# Nanobody design against a plasmid-related protein from Pseudomonadota

A phenylalanine in the last helix of the target, a plasmid-related protein from Pseudomonadota, offers its aromatic ring to the nanobody considered here. Hydrophobic and acidic residues lie beside it, and a short polar tail follows. All structures and binding outcomes here come from computational prediction, and none has been measured in an experiment.

Target sequence: MSATLTTLKERYSVLLTLAQLAEVLNRSPDGLRISLSSSQSDWADQINSTKVKIGRRVYFRTEGIARLIDEAFSAHDS

Starting nanobody: QVQLVESGGGVVQPGRSLRLSCAASGFTGLLNVMGWYRQAPGKQRELVASIISVGGRTNYADSVKGRFTISRDNSKNTMYLQMNSLKPEDTAVYYCARGDLILERGTVELDYWGQGTQVTVSS

A model of the two together, with the target as the first chain:
Amino acid sequence: MSATLTTLKERYSVLLTLAQLAEVLNRSPDGLRISLSSSQSDWADQINSTKVKIGRRVYFRTEGIARLIDEAFSAHDS
Amino acid sequence: QVQLVESGGGVVQPGRSLRLSCAASGFTGLLNVMGWYRQAPGKQRELVASIISVGGRTNYADSVKGRFTISRDNSKNTMYLQMNSLKPEDTAVYYCARGDLILERGTVELDYWGQGTQVTVSS
């Protein structure tokens, strides 16, 4: 388990609400909602692919978000 | 208003140690990358080490691996660079930098830089 995933799971558990995801990404919740619903980029698709609907609530899998962060950080080296 | 202030530079003999500090103030947000860069006279600025805020993953230039350790103390908003086994080729101005990790591009945009602190390693 990556240190990113461990940290995020300790803070948010295994699922993130939209507000929690916005906190992780340094965005407003409304701004994030708009970006994810109207985005034409691959990262928005990747974020949306982590969605889980439980009842009427939408969540994002913490494991998926941690992987995206780790991939982006590793890539900035090049 | 945001600020990065480096400290801890100086003149030391080869084989000795120094610890650099970078105090950050005025920043908000959870996800960020901080790093140490250095520039020797006549050379381009190069990455020394970087650390991400969430999980604390680190990255090091090959020339410093095993000798330098980057860390951060989030309660003090301070980043450190422990520099052991210093060599004359480590002589440079060391800069603290901070930026956002841009997930969609896999890049870090380093928008904020400190003033630099001189490290000189000579006999």

Numbering runs sequentially along each chain and follows no antibody scheme. In the starting design, binder residues V33, I52, R57 and L101 surround that phenylalanine, target F73. CDR1 also touches target V24 and I69, CDR2 reaches the target's first helix, and CDR3 extends to target W43 and H76. Each mutant is made from the best design so far, the incumbent, and compared with it.

## CDR2 and the two ends of the target chain

The N59K swap in CDR2 gives a better predicted binder than the starting design. Binder N59 hydrogen bonds to target D77, whereas the longer lysine lies against target F73 and bonds to the backbone of S74 and H76. Binder Y37 takes over at D77, and binder S50 meets F73 as L101 leaves it. Lysine plausibly suits the backbone carbonyls exposed at the end of a helix. This mutant becomes the incumbent.

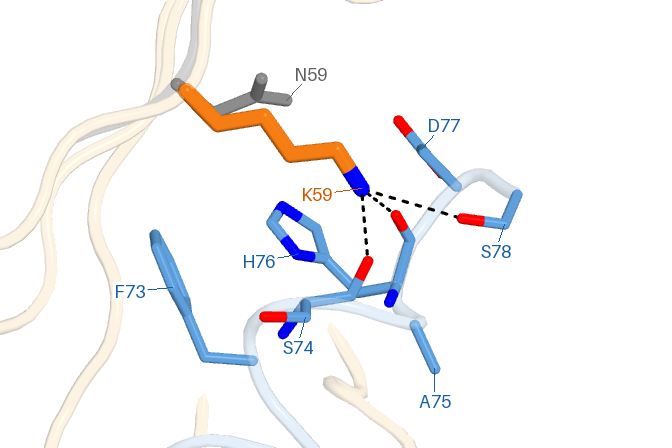
N59K beside target residues F73 through S78, with the old side chain in gray, the new one in orange and the target's residues in blue. Throughout, dashed lines are the polar contacts of just the one model drawn; some don't hold up in repeat predictions, and the text doesn't count them.

With V54Q, also in CDR2, predicted affinity falls sharply. Valine fits against T4, T7 and L8 in the target's first helix, while glutamine keeps only T7. A compact, nonpolar side chain seems to match this patch much better than a long, polar one.

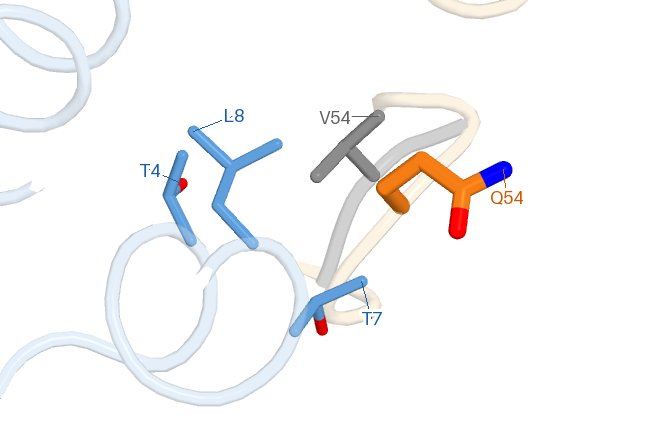
V54Q with target T4, T7 and L8.

The R57Y mutant ranks far lower than the incumbent. The CDR2 arginine forms a salt bridge with target D70, rests on D70 and F73, and hydrogen bonds to S74. Tyrosine cannot be placed reliably in the prediction, so its contacts are unknown, but losing the charge that pairs with D70 is a likely cost.

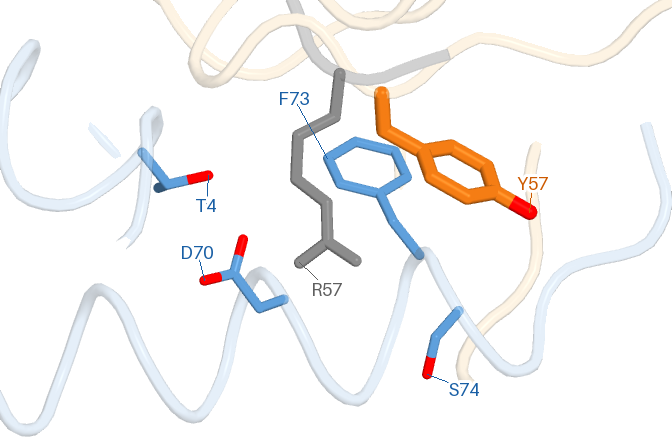
R57Y with target T4, D70, F73 and S74.

Swapping in I52L increases predicted affinity. At this CDR2 position isoleucine touches target F73, and leucine keeps that contact while also reaching I69. The two are the same size, so the benefit probably comes from shape, with leucine branching farther from the backbone. Although the backbone of binder G55 loses a hydrogen bond to target T7, I52L joins N59K in the incumbent.

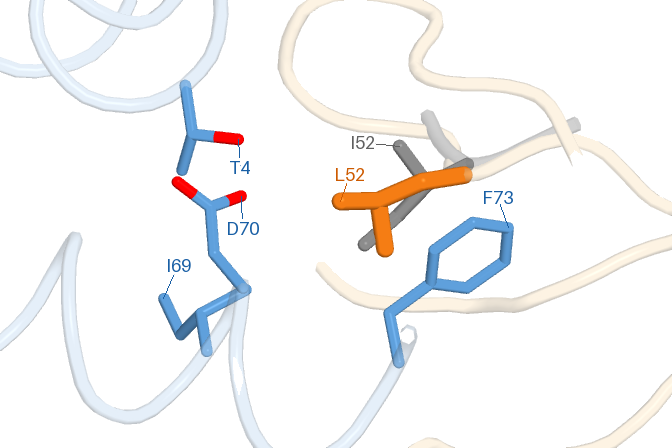
I52L with target T4, I69, D70 and F73.

## CDR3 and the CDR2 face around target F73

D100Q, in CDR3, leaves predicted affinity about where it was. Neither aspartate nor glutamine holds a lasting contact with the target. Elsewhere, binder L30, L31 and K59 pick up target R11, L25 and S78 respectively, and binder L52 slips off I69, with no clear net effect. The swap is not carried forward.

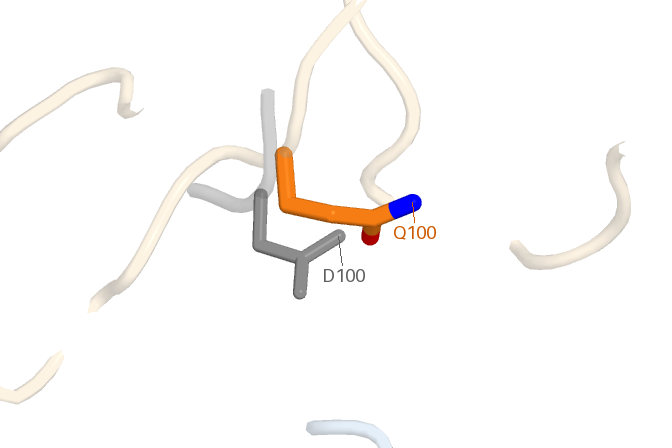
D100Q, with no target residue near enough to be drawn.

S50F, at the start of CDR2, brings a large predicted loss. Serine sits against target F73 and hydrogen bonds to H76. Phenylalanine touches both but cannot make that bond, and binder framework residues Y37 and L47 lose their hold on target D77. The bulky ring may push the target's tail away from the framework.

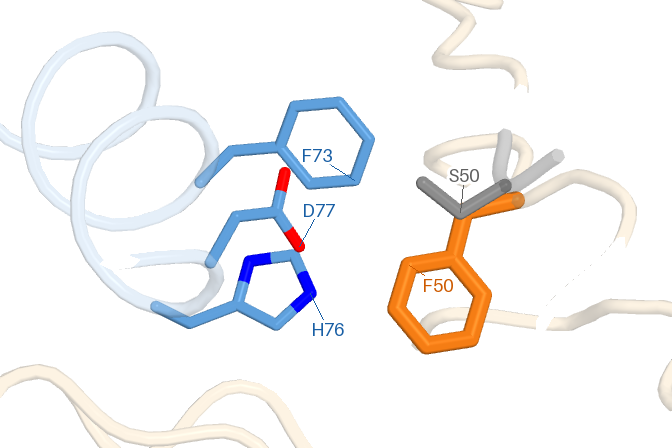
S50F with target F73, H76 and D77.

At the same position, S50L is a poorer predicted binder than the incumbent. Leucine stays on target F73 without the hydrogen bond to H76, and binder Y37 and L47 again part from D77. New contacts from binder L30 to target R11 and Y12, and from the binder V108 backbone to H76, apparently do not compensate.

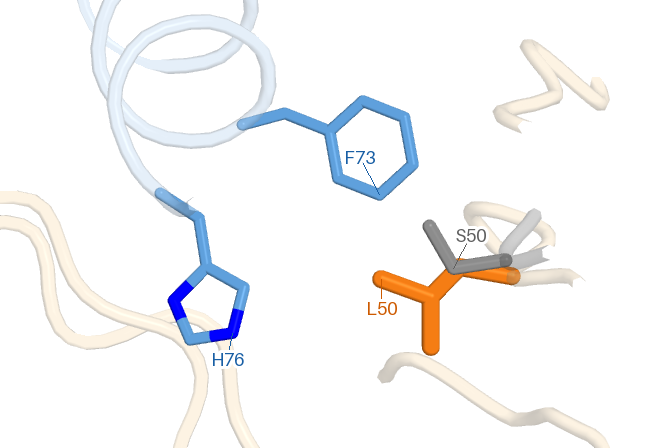
S50L with target F73 and H76.

The G55R swap in CDR2 lowers predicted affinity steeply. Glycine only grazes target A3, T4 and T7, and the prediction settles on no dependable placement for arginine. There may be too little room beside the target's first helix, or the loop may need glycine's backbone flexibility. The contacts cannot separate these explanations.

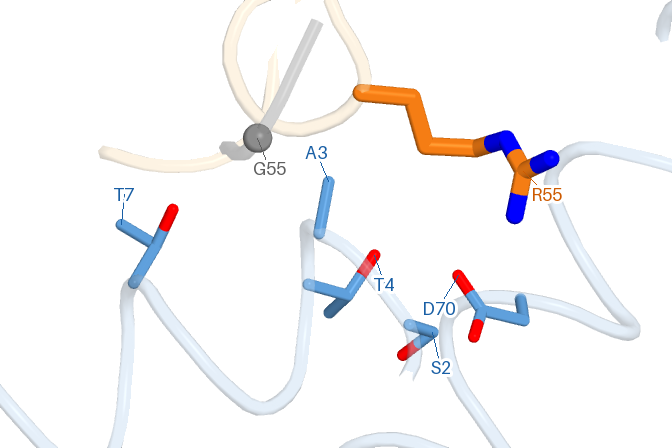
G55R with target S2, A3, T4, T7 and D70.

In CDR3, I102L ranks level with the incumbent. Isoleucine just brushes target R27, and leucine finds no consistent partner. Moving the branch point presumably matters little in a side chain so loosely engaged, and I102 stays.

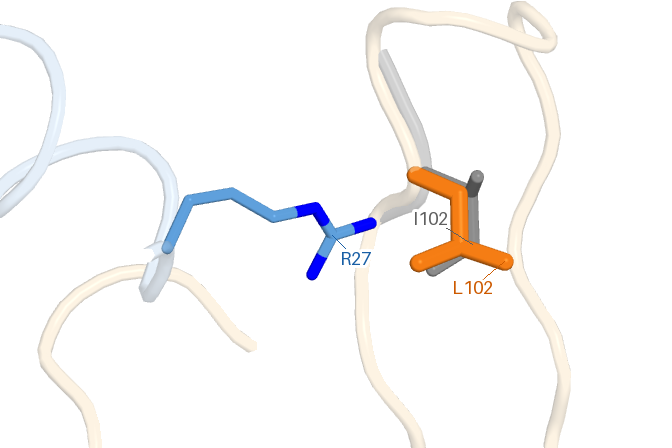
I102L with target R27.

Back in CDR2, L52M decreases predicted affinity. Methionine meets target I69 and F73 just as leucine does, but binder S50 loses contact with F73 and binder L47 with D77. The flexible, unbranched chain may fill this space less snugly and disturb its neighbors, even though its own partners are unchanged.

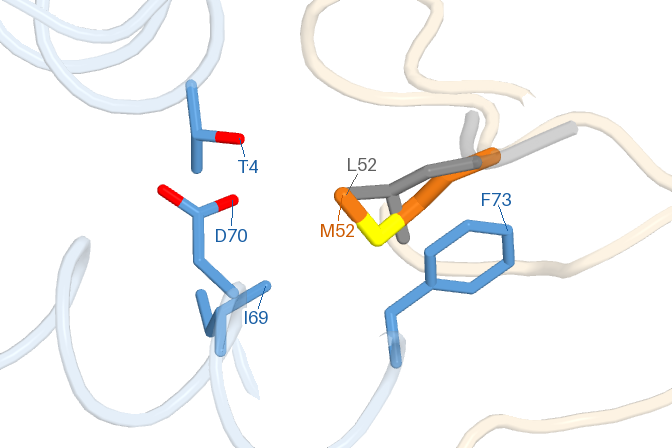
L52M with target T4, I69, D70 and F73.

## Target W43 and the C-terminal tail

E104W, in CDR3, makes no appreciable difference to predicted affinity. Glutamate forms a salt bridge with target R27 and leans on W43, while tryptophan retains only W43. Binder L30 gains target R11, and binder Y37 no longer packs against D77. The salt bridge looks dispensable, or at least replaceable. The incumbent is unchanged.

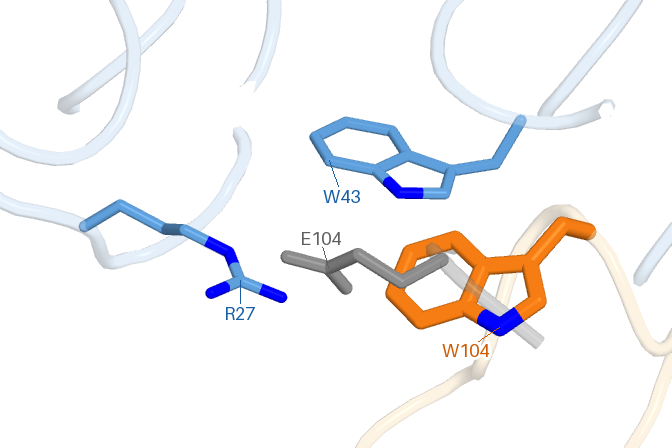
E104W with target R27 and W43, the old binder laid onto the new pose.

The CDR2 mutant S50N ranks lower. Asparagine preserves both the contact with target F73 and the hydrogen bond to H76, and the backbones of binder L30 and L31 gain bonds to target N26. Yet binder Y37 and L47 let go of D77, as they do with phenylalanine and leucine. That shared loss suggests that the difficulty at position 50 is size, whatever the polarity.

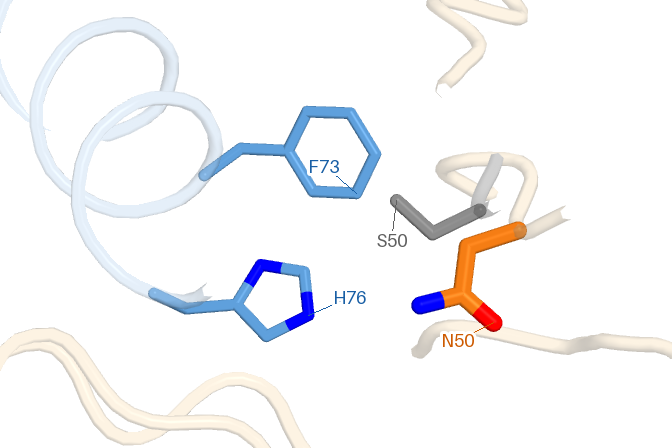
S50N with target F73 and H76.

K59N restores the starting residue in CDR2, and predicted affinity falls. Lysine in the incumbent hydrogen bonds to the backbone of target F73, S74 and H76. Asparagine still touches F73 but bonds to D77 instead, and binder Y37 and L47 lose D77. This agrees with the forward swap, now with leucine at position 52, and K59 remains.

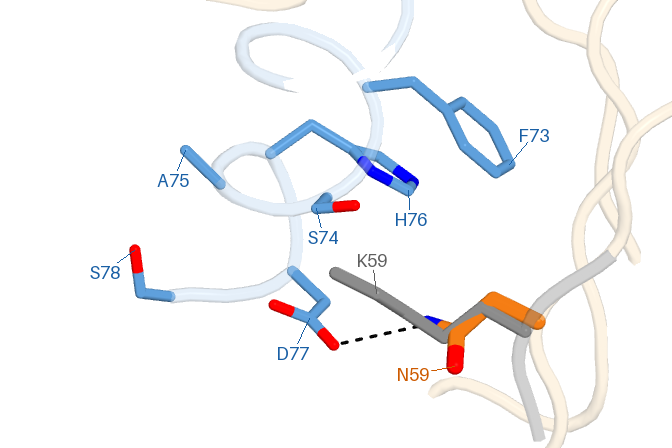
K59N with target residues F73 through S78.

E104K, in CDR3, yields a predicted gain. Lysine gives up glutamate's salt bridge with target R27 and its contact with W43, and only skims S41. Binder L30 gains target R11, but that also happens in mutants that rank level or lower, so the contacts do not explain the result. The incumbent now carries N59K, I52L and E104K.

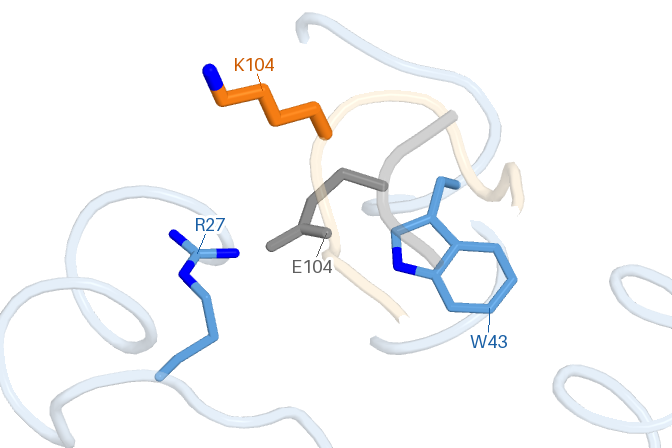
E104K with target R27 and W43.

## The hydrophobic surface from target V24 and L25 to I69 and F73

L52Y, in CDR2, makes a much poorer predicted binder. Leucine spans target I69 and F73, whereas the position of tyrosine is too uncertain to assign contacts. Taken with isoleucine and methionine, this suggests a closely fitted space that suits leucine's shape and has little room for an aromatic ring.

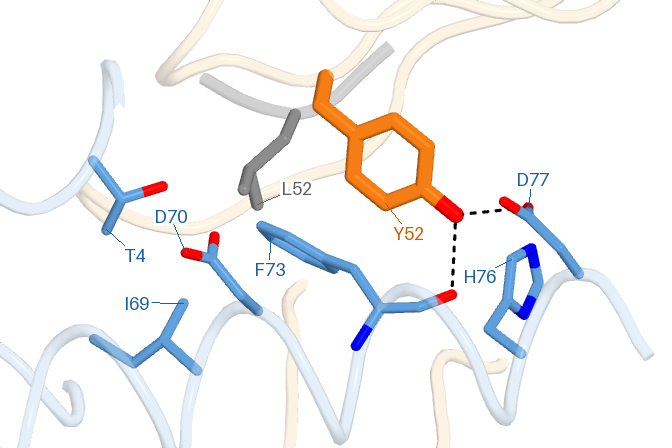
L52Y with target T4, I69, D70, F73, H76 and D77.

With L103F in CDR3, predicted affinity holds roughly steady. Leucine rests on target L25. Phenylalanine keeps that contact and adds packing and a backbone hydrogen bond with target W43. Added contacts need not raise a design's rank, and the incumbent keeps L103.

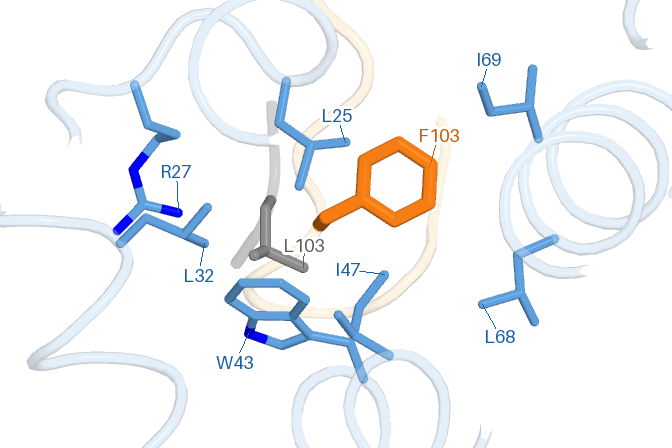
L103F with nearby target residues, including L25, W43 and I69.

The L31T swap in CDR1 is a predicted loss. Leucine lies against target V24 and I69, and its backbone bonds to N26. Threonine still touches V24 and I69 but bonds to the V24 backbone instead. Binder K59 trades its bond to the target F73 backbone for one to S78, and binder K104 reaches W43. The smaller, more polar threonine probably covers this hydrophobic patch less well.

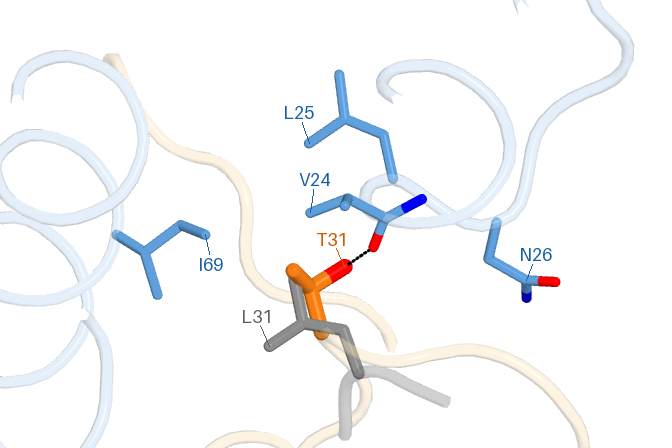
L31T with target V24, L25, N26 and I69.

V33M, also in CDR1, ranks below the incumbent. Valine contacts target F73, and methionine reaches both F73 and H76. No lost contact accounts for the drop, though the longer side chain may crowd the space around the ring.

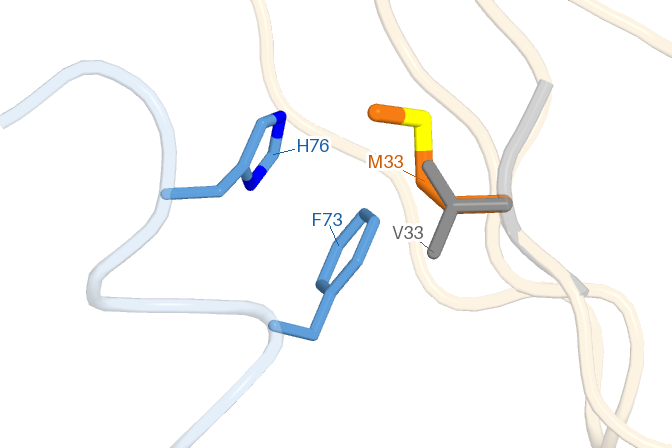
V33M with target F73 and H76.

## The whole interface

The best design of the series carries I52L, N59K and E104K. It ranks far higher than the starting design, and its interface is predicted with confidence.

Final nanobody: QVQLVESGGGVVQPGRSLRLSCAASGFTGLLNVMGWYRQAPGKQRELVASILSVGGRTKYADSVKGRFTISRDNSKNTMYLQMNSLKPEDTAVYYCARGDLILKRGTVELDYWGQGTQVTVSS

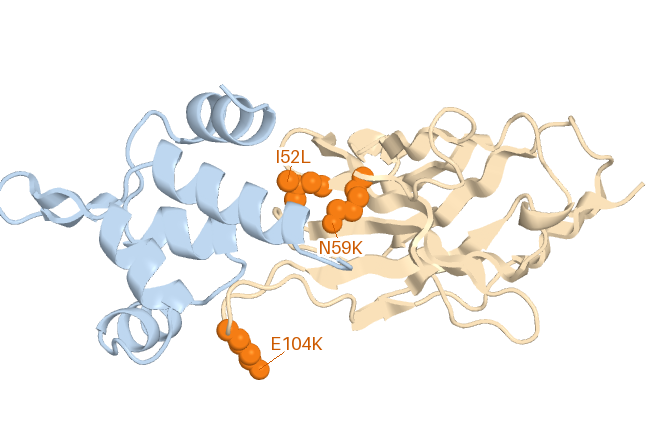
The final complex, with the target in pale blue, the binder in pale orange and the side chains that differ from the start as orange spheres.

The predictions favor a close fit around target F73 and I69, built from medium-sized aliphatic side chains: leucine at binder positions 31 and 52, and valine at 33. Against the target's first helix they favor a compact valine at binder position 54 and glycine at 55. Positive side chains serve the last helix, with binder R57 pairing with target D70 and binder K59 bonding to the backbone where the helix ends. A small serine at binder position 50 bonds to target H76 and appears to let framework Y37 and L47 hold target D77.

CDR3 adds nonpolar contacts from L101, L103 and V108 to target I69, L25 and H76 respectively, and it tolerates the swaps tried at 100, 102 and 103. Lysine ranks best of the residues tried at 104, for reasons that remain unclear. The predictions argue against enlarging binder positions 33, 50 and 55, placing methionine or tyrosine at 52, making 31 or 54 polar, and giving up the positive side chains at 57 and 59.